The binder covers a surface formed by several short strands, the neighbouring loops and a small helix of its target, a nickel-type superoxide dismutase maturation protease from the Terrabacteria group. The sequence may be just one domain of that protein.

Target: MRAEVDGHSMVPALQAGDRVVVVRGLAPRAGDVVAVPDPRRPSRLLVKRVRSVGADAGLELAGDNAQASTDSRAFGAVASSEVVGRVVWRYWPPHRRGPLARSSALVVR

Starting nanobody: QVQLVESGGGLVQPGGSLRLSCAASGFTISDAIMGWYRQAPGKQRELVARFNPLGFTSYADSVKGRFTISGDNAKNTVYLQMNSLKPEDTAVYYCNALVPREDGSLSADEYWGQGTQVTVSS

Structure prediction before any mutation:
Amino acid sequence: MRAEVDGHSMVPALQAGDRVVVVRGLAPRAGDVVAVPDPRRPSRLLVKRVRSVGADAGLELAGDNAQASTDSRAFGAVASSEVVGRVVWRYWPPHRRGPLARSSALVVR
Amino acid sequence: QVQLVESGGGLVQPGGSLRLSCAASGFTISDAIMGWYRQAPGKQRELVARFNPLGFTSYADSVKGRFTISGDNAKNTVYLQMNSLKPEDTAVYYCNALVPREDGSLSADEYWGQGTQVTVSS
């Protein structure tokens, strides 16, 4: 599945207008970027990073750009059954093509 | 052109079982997040069970251990197996689908069935 990123919640990992590949069939882990229905408006898909996976397999989601993100701080943990897929690759624009970092926060802590 | 058609509701005694079916057309269930909701008289519609393309499931606490959601991709049909039924399970049960669009947007279309009545009465 191909999609275009809107909004700024995943800056700098993803910018508005980035075109990405979303892969179904891959289990989400901490550090992954996932697409999920917005709990407040299910017709809208959110793209967020999995910060942690709880004991109940609930996903704690956050945007990489906390100031521009509405995420689990507002709507709580998200069940793994809500995951549409993992965002694994940016194919556009050409100068930023490549895989997504699993988490820059895991590297710098 | 998308349709969700529920069947399998009815009247059953406490402790009994029913299997609800939701036949989908106009999309492939393996591409969607499928769910069962219910609405009892005078209450808000509530989530009962969800099922995603990865096969992850989730259940409302009130039905865990008694209800099972499953899919048959060959028949493009989602099921809700309901065991150990209680009077408080009495409701109209609705099939729901969130179908991601393939147009490059980060959006999904939401579809509802018309519902099937489940009545648990002694």

Residues are numbered sequentially along each chain, not by an antibody scheme. The structures are predictions, and every outcome is inferred from them rather than measured. Each round places its replacements in the nanobody, starting from the best design so far.

## Round 1: positions 33, 50, 108

The replacements are I to R at position 33, R to Q at 50 and A to Y at 108. I33 in CDR1 rests against target P37, E82 and V84, R50 in CDR2 forms a salt bridge with target E82, and A108 in CDR3 makes a backbone hydrogen bond with target S43.

Computed binding goes down sharply, and no reliable pose emerges. Adding charge to a largely nonpolar contact and removing a salt bridge are both plausible causes.

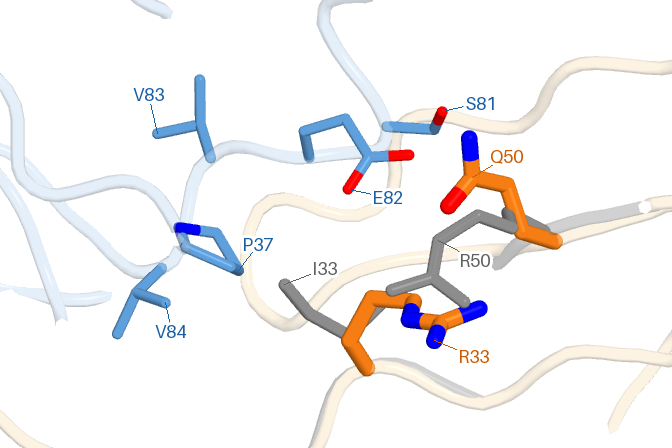
I to R at 33 and R to Q at 50, overlaid on the earlier pose near target P37, E82 and V84, with old side chains gray, new ones orange and target residues blue. In every panel, a dashed line is a polar contact in that particular model; the text follows the consensus of the predictions, so the two can differ.

## Round 2: positions 52, 54, 108

This round changes N to Y at position 52, L to H at 54 and A to S at 108. N52 hydrogen-bonds to the backbone of target S80 and V83, L54 lies against target G25 and L26, and A108 pairs with target S43.

The variant scores far below the start and cannot be placed with confidence. A tyrosine ring probably cannot reproduce asparagine's short-reach hydrogen bonds, though the other replacements may contribute.

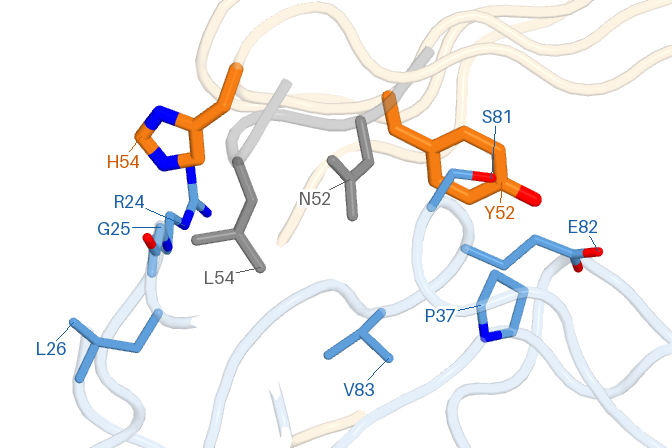
N to Y at 52 and L to H at 54, near target G25, L26, S81 and V83.

## Round 3: positions 100, 106, 107

CDR3 receives P to A at position 100, L to G at 106 and S to N at 107. P100 touches target M1 and V84. L106 nestles among target A3, E4, L45 and V47, with a backbone hydrogen bond to L45, while S107 only grazes target S43 and L45.

The set is computed to be highly unfavorable, leaving the pose uncertain. Losing leucine's hydrophobic bulk and proline's stiffness may loosen the loop.

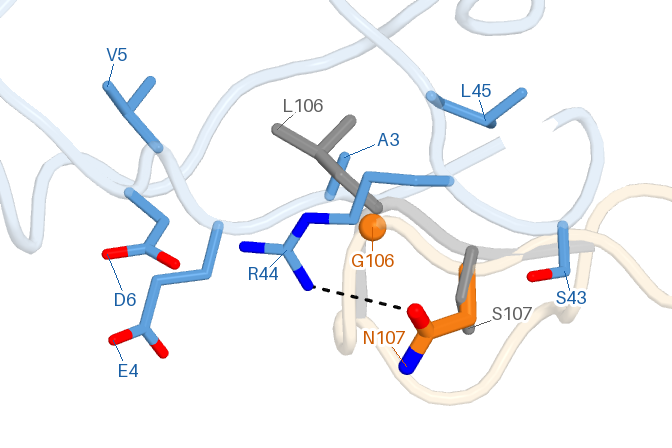
L to G at 106 and S to N at 107, beside target A3, E4, S43 and L45.

## Round 4: positions 29, 53

Here the replacements are I to F at position 29 and P to N at 53. I29 has no lasting target contact, and P53 just brushes target V83.

Computed binding goes up, making this the best design so far. Neither new residue touches the target steadily, but binder D31 now lies against target R24. The benefit may be indirect, through loop shape.

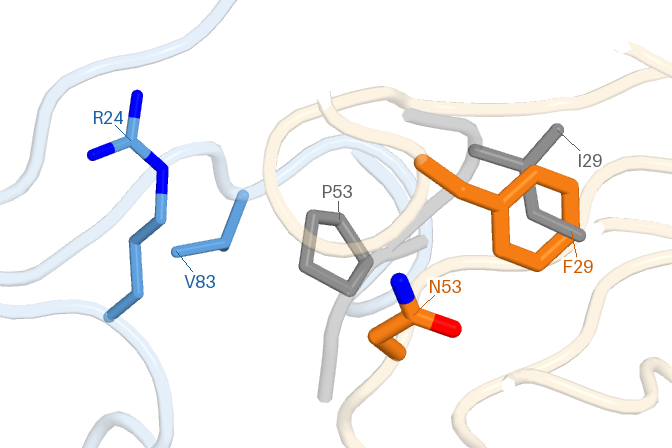
P to N at 53 and I to F at 29, with target R24 and V83.

## Round 5: positions 31, 56

D to Y at position 31 accompanies F to L at 56. D31 has a salt bridge with target R24, and F56 spreads over target A27, P28, S80 and S81.

Computed binding is about level, so the round 4 design stays. Y31 touches R24 without a salt bridge, L56 reaches only S80 and S81, and binder N53 gains contact with R24. Gains and losses may cancel.

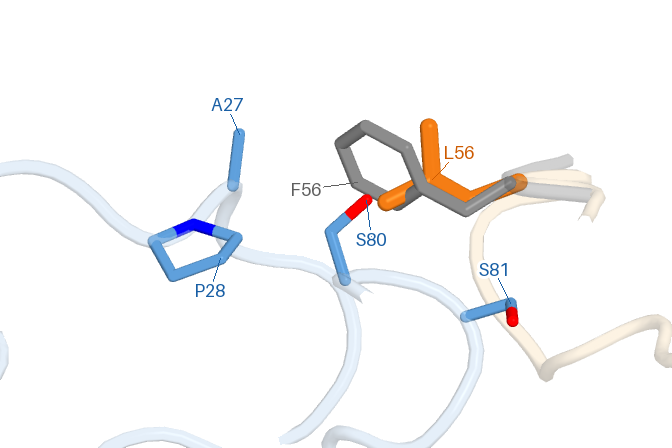
F to L at 56, beside target A27, P28, S80 and S81.

## Round 6: positions 57, 58, 102

The replacements are T to A at position 57, S to N at 58 and E to W at 102. T57 skims target S81, S58 hydrogen-bonds to it, and E102 forms a salt bridge with target R24.

This variant scores above the round 4 design and is carried forward. A57 still skims S81, N58 meets target A79, and W102 settles against target M1, V22 and V84. Binder S30 gains a hydrogen bond to R24. Covering nonpolar strand residues with a large ring plausibly outweighs the lost salt bridge, although tryptophan's effect is not isolated.

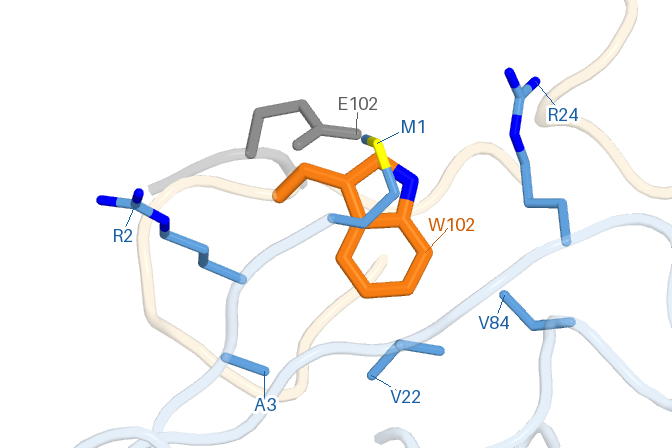
E to W at 102, among target M1, V22, R24 and V84.

## Round 7: positions 53, 56, 107

This round tries N to Y at position 53, F to I at 56 and S to G at 107. N53 lightly touches target R24, G25 and V84, F56 lies on target S80 and S81, and S107 grazes target S43 and L45.

Computed binding goes down. Y53 presses against R24 and V84, while I56 and G107 keep their predecessors' contacts. Binder D31 loses its packing with R24, and binder N52 its hydrogen bond to the S81 backbone, so tyrosine may be crowding its neighbours.

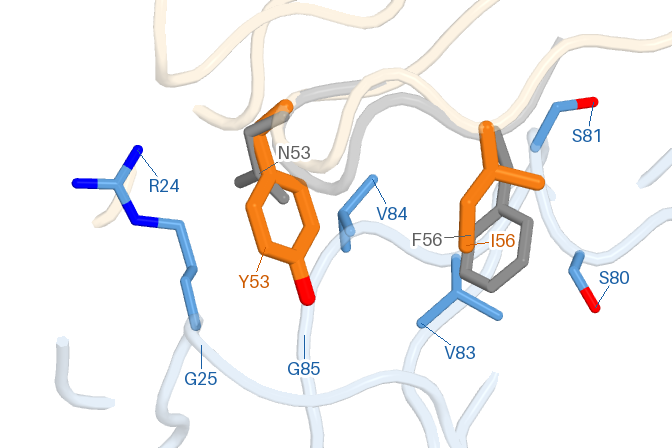
N to Y at 53 and F to I at 56, near target R24, S80, S81 and V84.

## Round 8: positions 30, 50, 56

The replacements are S to N at position 30, R to M at 50 and F to W at 56. The old residues contact target R24, E82, and S80 and S81, respectively.

The result scores far below the round 6 design, with no dependable pose. Methionine offers much of arginine's length but no charge to pair with E82, one possible cause.

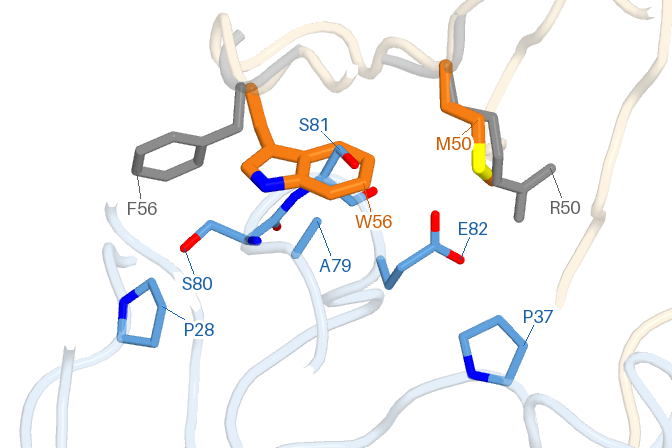
F to W at 56 and R to M at 50, overlaid on the earlier pose near target S80, S81 and E82.

## Round 9: positions 50, 106, 107

R to S at position 50 joins L to N at 106 and S to L at 107. R50 pairs with target E82, L106 sits among target A3, L45 and V47, and S107 is at the edge of the contact.

Computed binding goes down steeply, and placement becomes uncertain. Serine cannot make the salt bridge, and polar asparagine is probably a poor match for L106's nonpolar surroundings.

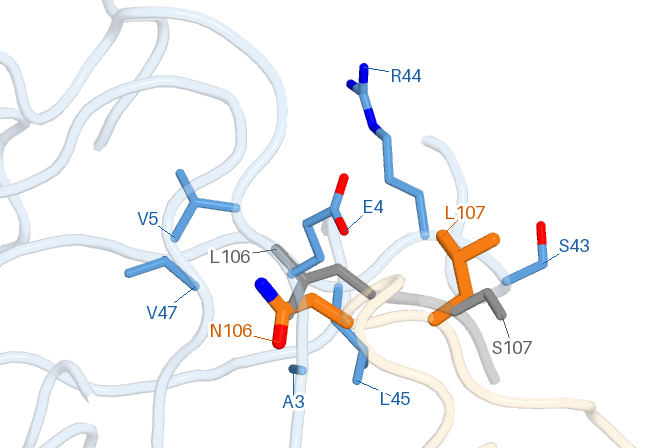
L to N at 106 and S to L at 107, overlaid on the earlier pose near target A3, L45 and V47.

## Round 10: positions 31, 102

This pair is D to N at position 31 and W to G at 102. D31 pairs with target R24, and W102 covers target M1, V22 and V84.

The pair is computed to be strongly unfavorable and yields no convincing pose. Round 5 tolerated losing D31's charge, so removing the ring is the likelier cause.

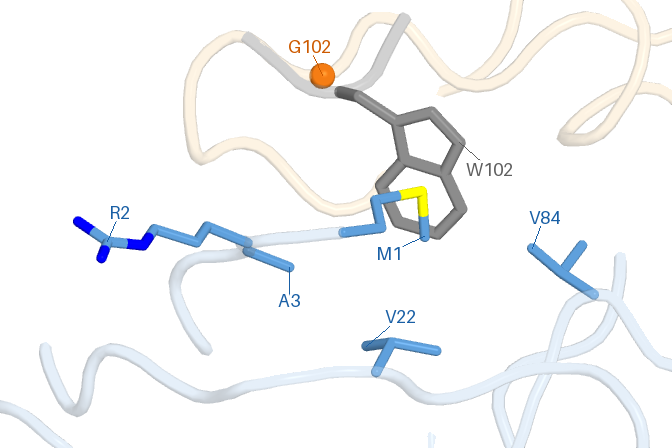
W to G at 102, beside target M1, V22 and V84.

## Round 11: positions 50, 54, 106

The replacements are R to W at position 50, L to I at 54 and L to Y at 106. R50 engages target E82, L54 target G25 and L26, and L106 target A3, L45 and V47.

The variant scores far below the best design so far, its pose unresolved. The salt bridge is again removed, and tyrosine may be too large for leucine's niche.

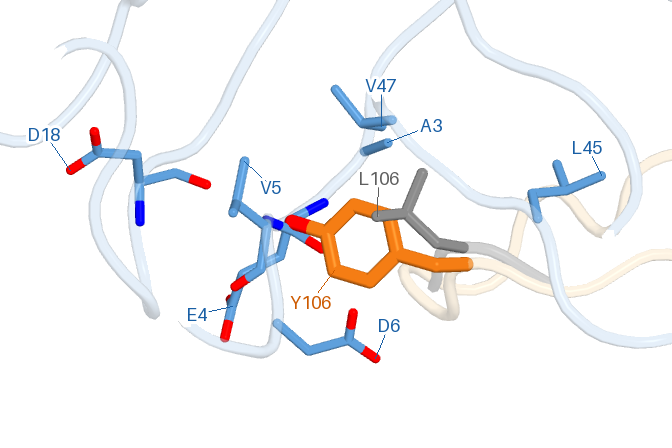
L to Y at 106, overlaid on the earlier pose near target A3, L45 and V47.

## Round 12: positions 57, 100, 107

Here A to F at position 57 comes with P to H at 100 and S to G at 107. P100 rests on target V84, while A57 and S107 make only glancing contacts.

Computed binding goes down heavily, without a trustworthy pose. G107 allowed a pose in round 7, which points toward the lost proline or the added bulk at 57.

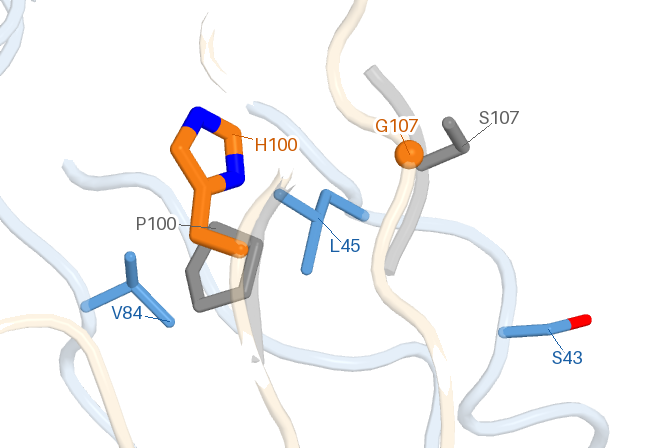
P to H at 100 and S to G at 107, overlaid on the earlier pose near target S43, L45 and V84.

## Round 13: positions 50, 104

This round combines R to F at position 50 with G to L at 104. R50 pairs with target E82, and G104 makes a backbone hydrogen bond with target E4.

The combination is computed to be very unfavorable, and no clear pose is found. Besides the missing charge, leucine may disallow a backbone turn that glycine permits.

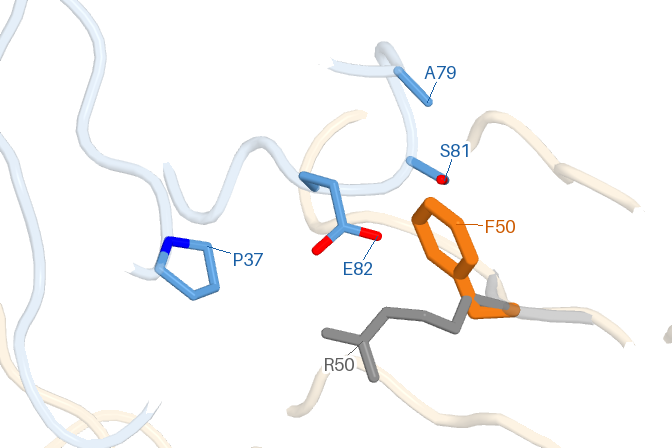
R to F at 50, overlaid on the earlier pose near target P37, S81 and E82.

## Round 14: positions 56, 107, 108

The replacements are F to T at position 56, S to I at 107 and A to W at 108. F56 lies on target S80 and S81, S107 grazes target S43 and L45, and A108 hydrogen-bonds to the S43 backbone and touches L45.

It scores far below the round 6 design and has no settled pose. Tryptophan may not fit where the backbones approach so closely, and threonine offers less surface than phenylalanine.

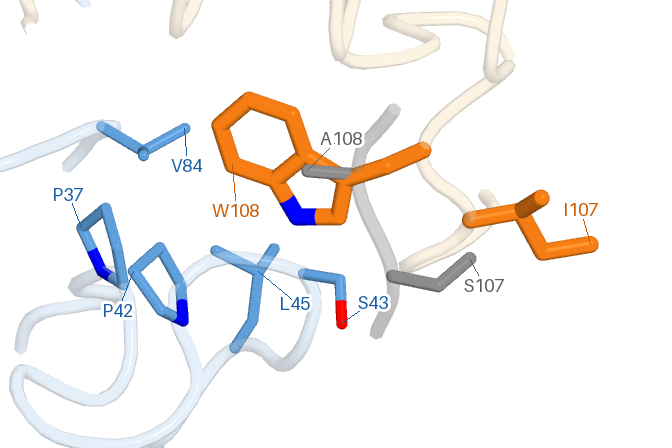
A to W at 108 and S to I at 107, near target P42, S43 and L45.

## Round 15: positions 51, 107, 110

This round makes F to Q at position 51, S to T at 107 and E to L at 110. F51 brushes target S81, S107 brushes target S43 and L45, and E110 has no steady target contact.

Computed binding goes up, and this becomes the best design so far. Q51 and T107 remain peripheral, while L110 now leans on target P42. That nonpolar contact may explain the gain, which comes despite binder R50 losing its packing with target E82 (the salt bridge remains) and binder N52 losing its hydrogen bond to the S81 backbone.

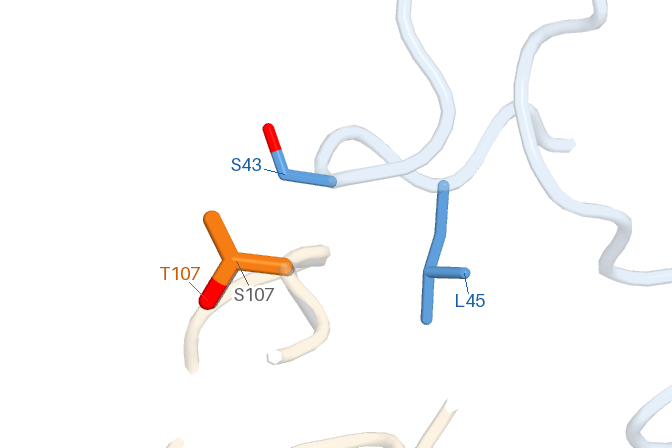
S to T at 107, beside target S43 and L45.

## Round 16: positions 33, 102, 110

The replacements are I to K at position 33, W to M at 102 and L to M at 110. I33 touches target P37, E82 and V84, W102 target M1, V22 and V84, and L110 target P42.

Computed binding goes down greatly, and the pose is no longer reliable. As in round 1, position 33 receives a charge, and methionine may also cover less surface than tryptophan.

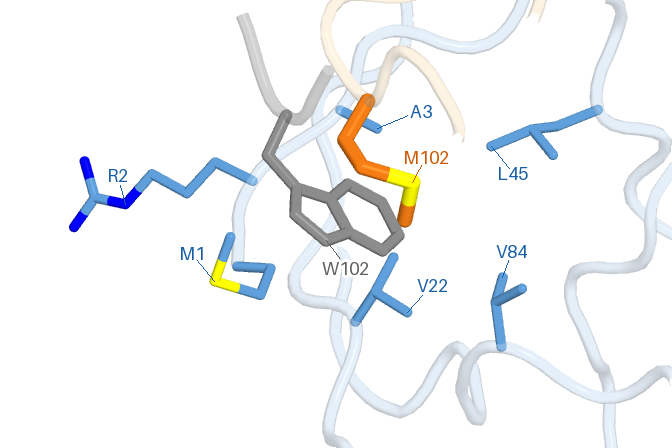
W to M at 102, overlaid on the earlier pose near target M1, V22 and V84.

## What the target wants

The round 15 design, which includes the replacements from rounds 4 and 6, is the best overall. It scores far above the start and has a confidently predicted interface.

Final nanobody: QVQLVESGGGLVQPGGSLRLSCAASGFTFSDAIMGWYRQAPGKQRELVARQNNLGFANYADSVKGRFTISGDNAKNTVYLQMNSLKPEDTAVYYCNALVPRWDGSLTADLYWGQGTQVTVSS

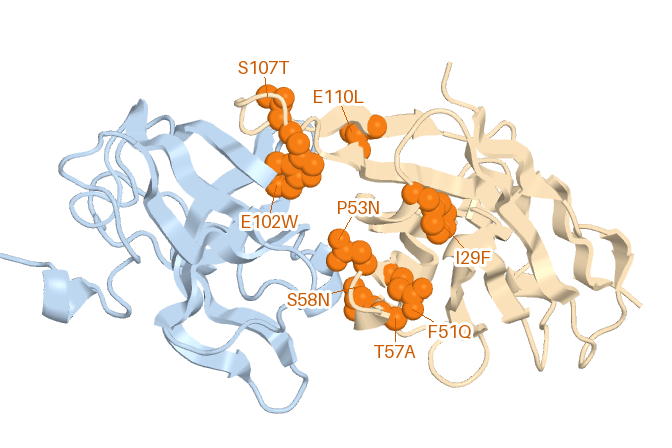
The whole final complex, with the target pale blue, the binder pale orange and side chains that differ from the start as orange spheres.

Since replacements always came in groups, preferences at single positions are inferences. The predictions favor nonpolar binder side chains on the target's nonpolar patches: I33 on P37 and V84, W102 on M1, V22 and V84, L106 on A3, L45 and V47, and L110 on P42. Binder L54, F56, L98 and P100 extend this coverage.

Among polar contacts, they favor binder R50 opposite target E82, and binder N52 against the backbone of target S80 and V83. Every variant replacing R50 or L106 lacks a reliable pose. Binder S30 and D31 engage target R24, though the charge at 31 appears negotiable. Small residues at binder positions 104 and 108 seem to suit the backbone pairing with target E4 and S43.

The predictions argue against a positive charge at binder position 33, losing the charge at 50 or the proline at 100, shrinking W102, changing the size or polarity of L106, and adding bulk at 52, 104 or 108.